Scientist: A helix glutamate sits amid the site on this target, a GrpB family protein, with aspartates nearby and a loop of hydrophobic and basic residues just beyond. The binder is a nanobody, and numbering is sequential along each chain.

The target is: MVGLERGTVELEPYNDEWQRAFETEAERVRSALGDRIVALEHVGSTAIEGLAAKPIIDMLLVVESLPDEQRHRWIDRLEDLDYTFRLNDPVADRLFFAKGPERERTHYLSATERGSDTHVEQRLFRDYLRQHPTEAAAYEQLKRELASRYPDDRDAYTERKSQFVQRILQDAKAEWIDLADGG

The starting nanobody is: EVQLVESGGGVVQPGGSLRLSCAASGFTISGYHLYWYRQAAGIERELIASIFSDGEIGYVDSVKGRFTISRDNSENTMYLQMNSLRAEDTGLYYCTARQLNRSLLRGGKRRYWGQGTLVTVSS

Predicted structure:
């Protein structure tokens, strides 16, 4: 199942439908935007096989350039695809969108430019957890504990897991440097 | 006839204030997400503030703390209170309404635009 009421925390066991839901929406987005897209990737917990997650598909849209004067054009393009741009986003290097009605958010989409921190970190986090099942299991256990403690407070849930997320990113960056040196 | 009509624009000195209104007729705003855009001469319009049907409000950084968006569903009107105005706030201000719930589109469109009201901030 894909979709979650806004503001709630509910984890579901990994569902093969999540990969298919990403692929269906990705085809829709690629068909509309064409060669304006550098990459369109499944990220976040629903992109990690076997990991329990909120049933919302996280999409990473990478474009070659996203200067301030072109932000409105990208917002218009994604709103034409039924996304809603979110102004209250603390992440500076992306445009953040939600898709789905308030009672059933189905997708989040982050539009960012090639090489941004958002681009690099979202990929590293996903790839690291895909390759490190013990860390993915630890992350799932932490999320379950936080969801039990904060079932109706998504902000508290997100804030409390941030130390774990930052450690994973540090480890992923260190592993990436080692691979590049060997490679 | 379905319309969004902006009013309240005018000429004001830097540091001054204006209050814009966006009145809807021919449809009810209560189920719509509402937005203010502005367009400076020679550039494309930009989103500056939003107020969603559930009451969520958002602003771009350049207006945060100076502008206040609000809606009054009983008057079928949205407002933008603009304080501490600056020269870079000069432009045409448009309101727009957007409905994303397809089951609630009975007799209405997914998006309506107003015609704009001019705000000029000059010394």
């Amino acid at each position: 199942m894909v979709g979650l009421e806004r503001g709630t925390v509910e984890l579901e066991p990994y569902n093969d439908e999540w990969q298919r839901a990403f692929e269906t929406e990705a085809e829709r987005v690629r068909s509309a935007l064409g060669d304006r897209i550098v990459a369109l990737e499944h990220v976040g917990s629903t992109a990690i096989e076997g990991l329990a997650a909120k049933p919302i598909i996280d999409m990473l849209l990478v474009v070659e350039s996203l200067p301030d004067e072109q932000r409105h054009r990208w917002i218009d393009r994604l709103e034409d695809l039924d996304y809603t741009f979110r102004l209250n986003d603390p992440v500076a290097d992306r445009l953040f969108f939600a898709k789905g009605p308030e009672r059933e958010r189905t997708h989040y989409l982050s539009a960012t430019e090639r090489g941004s921190d958002t681009h690099v970190e979202q990929r590293l986090f996903r790839d690291y957890l895909r390759q490190h099942p013990t860390e993915a299991a630890a992350y799932e256990q932490l999320k379950r504990e936080l969801a039990s403690r904060y079932p109706d407070d998504r902000d508290a849930y997100t804030e409390r897991k941030s130390q774990f997320v930052q450690r994973i990113l540090q480890d992923a960056k260190a592993e990436w440097i080692d691979l590049a040196d060997g490679g | 006839e379905v319309q969004l009509v902006e009013s309240g624009g005018g000429v004001v000195q830097p540091g001054g204030s204006l209050r814009l209104s966006c009145a809807a007729s021919g449809f009810t705003i209560s189920g719509y997400h509402l937005y203010w855009y502005r367009q400076a001469a020679g550039i494309e319009r930009e989103l500056i503030a939003s107020i969603f049907s559930d009451g969520e409000i958002g602003y771009v950084d350049s207006v945060k703390g100076r502008f206040t968006i609000s809606r009054d569903n009983s008057e079928n009107t949205m407002y933008l209170q603009m304080n501490s105005l600056r020269a870079e706030d000069t432009g045409l201000y448009y309101c727009t309404a957007r409905q994303l719930n397809r089951s609630l589109l009975r007799g209405g469109k997914r998006r309506y635009w107003g015609q704009g009201t001019l705000v000029t901030v000059s010394s």

Colleague: All structures and binding effects here come from prediction rather than measurement. Each design is compared with the reference, the best so far, initially the starting nanobody.

Scientist: What does L100->P in CDR3 do?

Colleague: It ranks worse. L100 only grazes target T84, and the mutant cannot be placed reliably, so the contacts leave the loss unexplained.

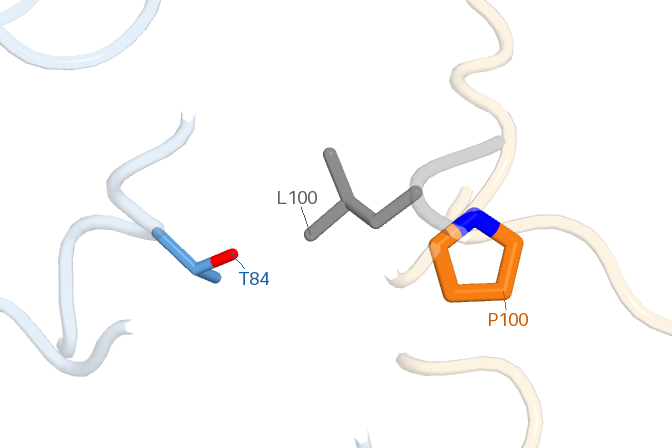
L100->P is overlaid on the reference pose near target T84, with the old side chain gray, the new orange and target residues blue. Here and below, any dashes link polar atoms that lie close in one sampled model; the text goes by what most predictions agree on, which may be fewer bonds.

Scientist: And R98->Y, in the same loop?

Colleague: Predicted affinity is lower. R98 lies against that glutamate, target E79, forms a salt bridge with it, and hydrogen-bonds to target T84 and the E79 and Y83 backbones. Tyrosine cannot supply the charge, which may matter here, though its pose is uncertain.

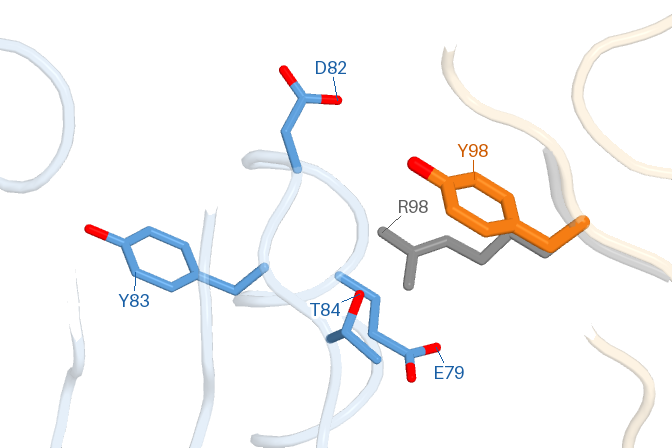
R98->Y is overlaid on the reference pose beside target E79, D82, Y83 and T84.

Scientist: What about Y35->L + S50->W + R102->K, one in each CDR?

Colleague: That ranks worse. In the reference, Y35 brushes target E79 and T84, S50 brushes L87, and R102 pairs with D82. Lysine keeps the charge while tryptophan adds considerable bulk, but no dependable pose emerges and no single mutation can be blamed.

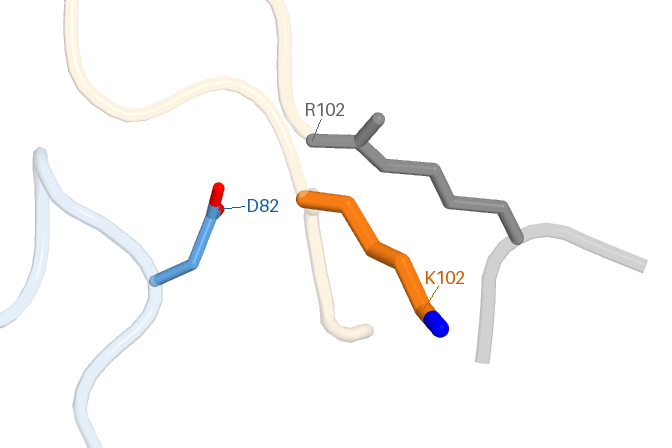
R102->K is overlaid on the reference pose beside target D82.

Scientist: How does E56->D + R98->F + R102->G fare?

Colleague: It also ranks worse. E56 in CDR2 normally forms salt bridges with target R6 and R86. Shortening it while removing the arginines facing E79 and D82 may sacrifice too much charge pairing, although the new arrangement is unresolved.

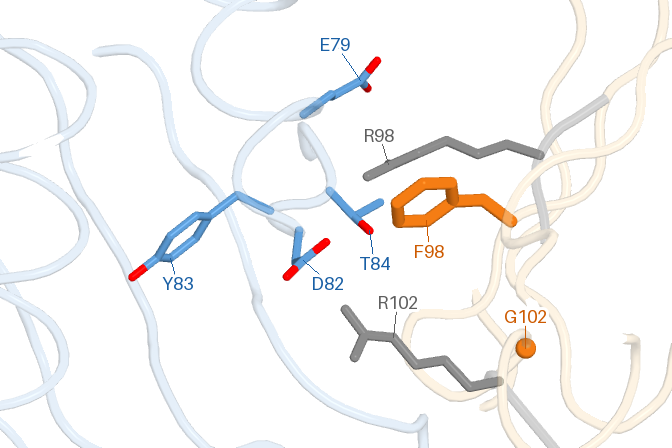
R98->F + R102->G are shown with target E79, D82, Y83 and T84.

Scientist: And E56->D + R98->L + L100->P?

Colleague: Predicted affinity is lower, so the start remains the reference. Leucine cannot reproduce R98's polar bonds around target E79, but without a trustworthy pose its effect is inseparable from those of the shorter acid and the proline.

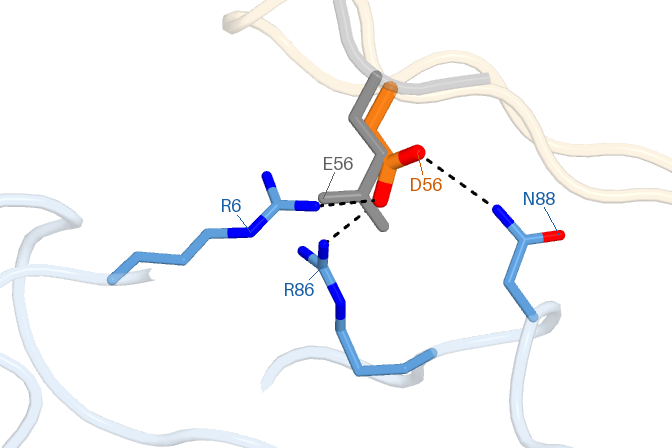
E56->D is shown with target R6, R86 and N88.

Scientist: What happens with F52->L + R98->F + L100->P?

Colleague: This ranks better and becomes the reference. In CDR2, L52 still rests on target T84 but gives up R86. F98 lies against E79 without arginine's polar bonds, and P100 grazes D82. Hydrogen bonds appear from binder H33 to target T84, Y35 to E79, and R102 to the D80 backbone. The loops may settle differently, and since the proline alone ranks worse, context evidently matters.

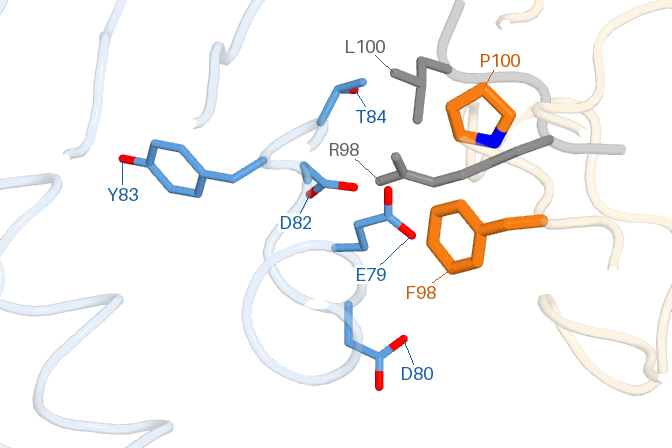
R98->F + L100->P are shown with target E79, D80, D82, Y83 and T84.

Scientist: On that background, what does Y35->T in CDR1 do?

Colleague: It ranks far worse. Y35 donates a hydrogen bond to target E79, and the mutant has no reliable placement. Threonine is probably too short to reach as far or fill the ring's space.

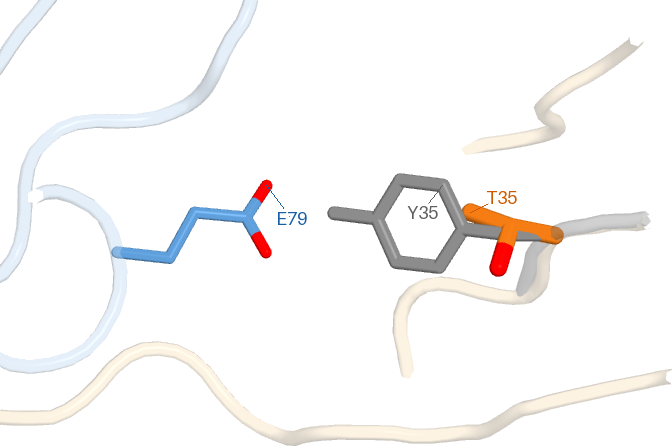
Y35->T is overlaid on the reference pose beside target E79.

Scientist: And S50->Y + D54->E + R111->K?

Colleague: Predicted affinity is far lower. In the reference, S50 skims target L87, D54 in CDR2 pairs with R6 near the like-charged E102, and R111 in CDR3 bridges to E79 and D80. Charges are preserved, so size or reach may be responsible, but the mutant's contacts are unknown.

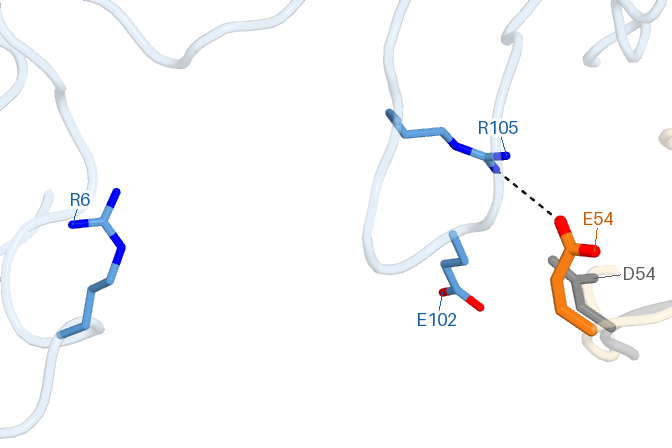
D54->E is shown with target R6, E102 and R105.

Scientist: What about R102->N alone?

Colleague: It ranks worse. R102 forms a salt bridge with target D82 and bonds to the D80 backbone, whereas asparagine makes no lasting contact. Binder R111 also loses its bridge to D80. These losses apparently outweigh relief from the nearby positive charge of target R28.

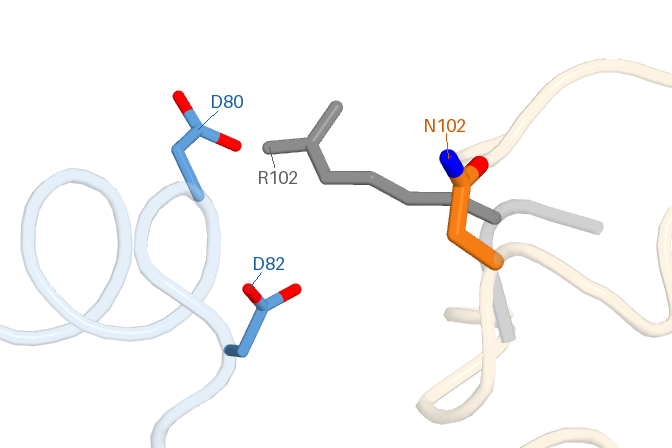
R102->N is shown with target D80 and D82.

Scientist: And next door, N101->R?

Colleague: The ranking is essentially unchanged, and the reference keeps N101. Neither side chain steadily touches the target, suggesting that extra positive charge does little without a partner.

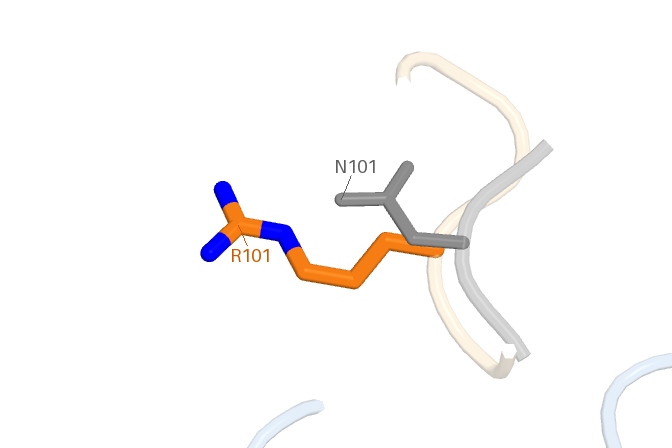
N101->R is shown with no target residue close enough to draw.

Scientist: How about S50->A + E56->R + Y59->R in CDR2?

Colleague: That design ranks far worse. S50 and Y59 lightly touch target L87, Y59 also N88, while E56 pairs with R6 and R86. An arginine facing those arginines plausibly causes repulsion, but the pose is uncertain and the reversal is not isolated.

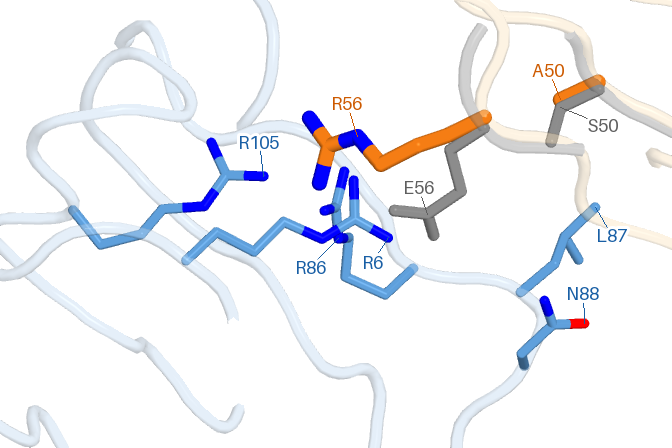
E56->R + S50->A are overlaid on the reference pose near target R6, R86, L87, N88 and R105.

Scientist: What does R111->K do by itself?

Colleague: Predicted affinity is higher, and lysine joins the reference. It keeps the salt bridge to target E79 and trades D80 for D76. Binder P100 and N101 settle against D82, with N101 adding a backbone hydrogen bond. Meanwhile, hydrogen bonds from binder Y35 to E79, I57 to N88 and R102 to D80 disappear. Lysine may fit this acidic helix better, which points to S50->Y, D54->E or their combination with it for the earlier loss.

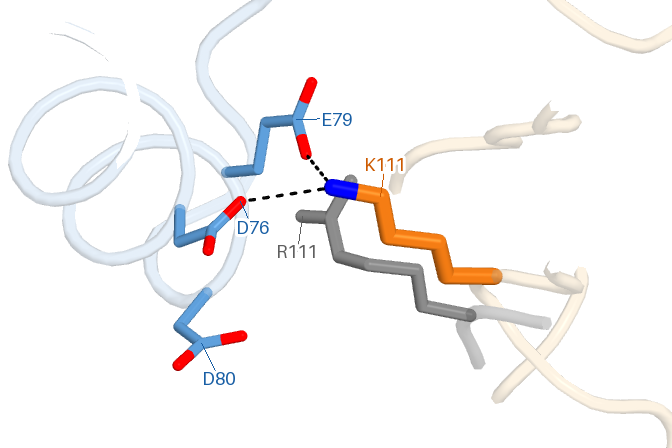
R111->K is shown with target D76, E79 and D80.

Scientist: And H33->N + S53->D + E56->D?

Colleague: It ranks better, and all three are carried forward. N33 in CDR1 keeps histidine's hydrogen bond to target T84 without its packing, and position 53 stays out of contact. D56 leaves target R6, keeps R86 and hydrogen-bonds to N88. Binder D54 gains salt bridges to R86 and R105, and L52 now meets R86, while P100 and N101 release D82. A closer fit around R86 may explain the gain, though credit belongs to the set.

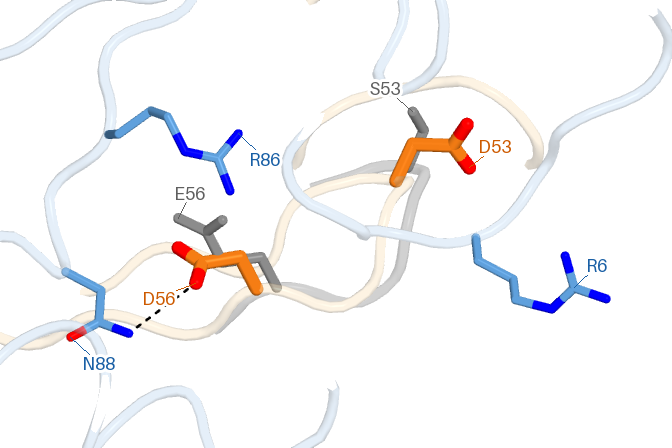
E56->D + S53->D are shown with target R6, R86 and N88.

Scientist: What about F98->R + S103->Q + K111->R in CDR3?

Colleague: Predicted affinity is far lower. R98 regains its salt bridge and backbone bond to target E79, and binder Y35 bonds there again. Position 103 touches nothing steadily either way, and R111 keeps E79 but loses D76. That loss may contribute, but the contacts hardly explain so large a drop.

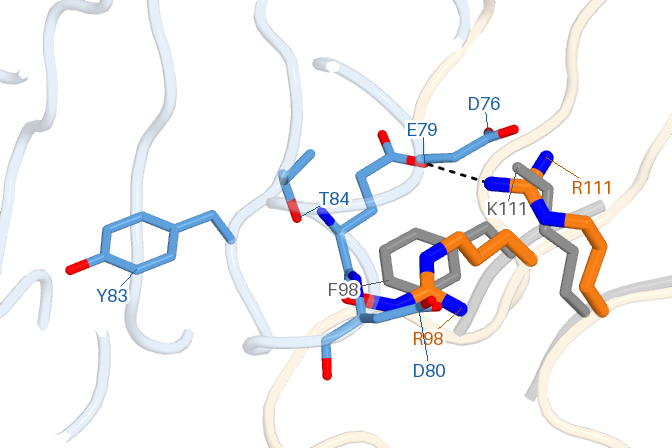
F98->R + K111->R are shown with target D76, E79, D80, Y83 and T84.

Scientist: And Y35->N + G58->Q + R110->L?

Colleague: It ranks far worse. In the reference, Y35 skims target E79, T84 and F85, G58 in CDR2 skims L87 and N88, and R110 in CDR3 pairs with D82 and bonds to the E79 backbone. No credible pose remains, and the lost ring, added bulk or lost charge could each contribute.

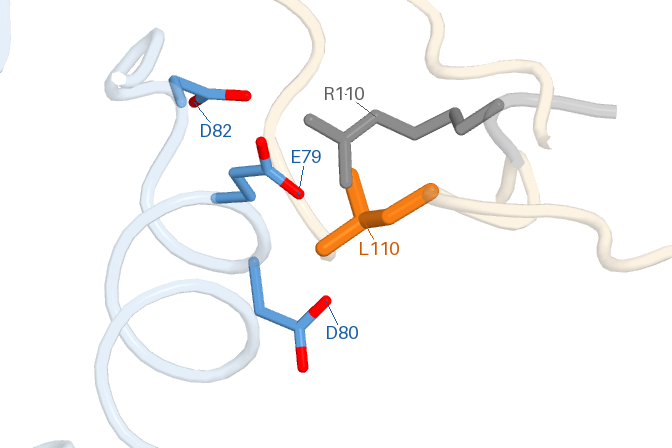
R110->L is shown with target E79, D80 and D82.

Scientist: Which design is best overall?

Colleague: The one carrying H33->N + F52->L + S53->D + E56->D + R98->F + L100->P + R111->K. It ranks far better than the start, with a confidently predicted interface.

Its sequence is: EVQLVESGGGVVQPGGSLRLSCAASGFTISGYNLYWYRQAAGIERELIASILDDGDIGYVDSVKGRFTISRDNSENTMYLQMNSLRAEDTGLYYCTAFQPNRSLLRGGKRKYWGQGTLVTVSS

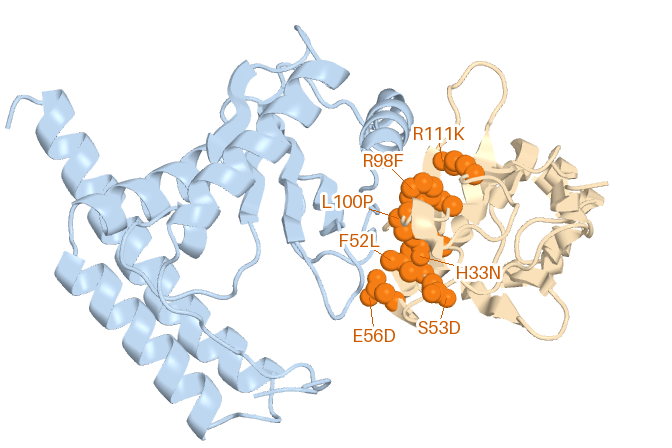
The final complex shows the target pale blue, the binder pale orange and side chains that differ from the start as orange spheres.

Scientist: So what does this target want from a binder?

Colleague: The predictions favor positive side chains facing its acidic stretch: binder K111 at target D76 and E79, R102 and R110 at D82, and framework R45 at D76. They favor acids facing its arginines: binder D54 and D56 around R86, and framework E44 at R73.

Packing comes from binder F98 against E79, L52 against T84 and R86, and the unmutated framework L47 and V60 around L87, while N33 hydrogen-bonds to T84.

The predictions argue against swapping R102 for asparagine or shrinking Y35, even though its hydrogen bond is dispensable. On the weaker evidence of combined mutations, they also disfavor bulk at 50, a positive charge at 56, losing R110, and restoring arginines at 98 and 111 together.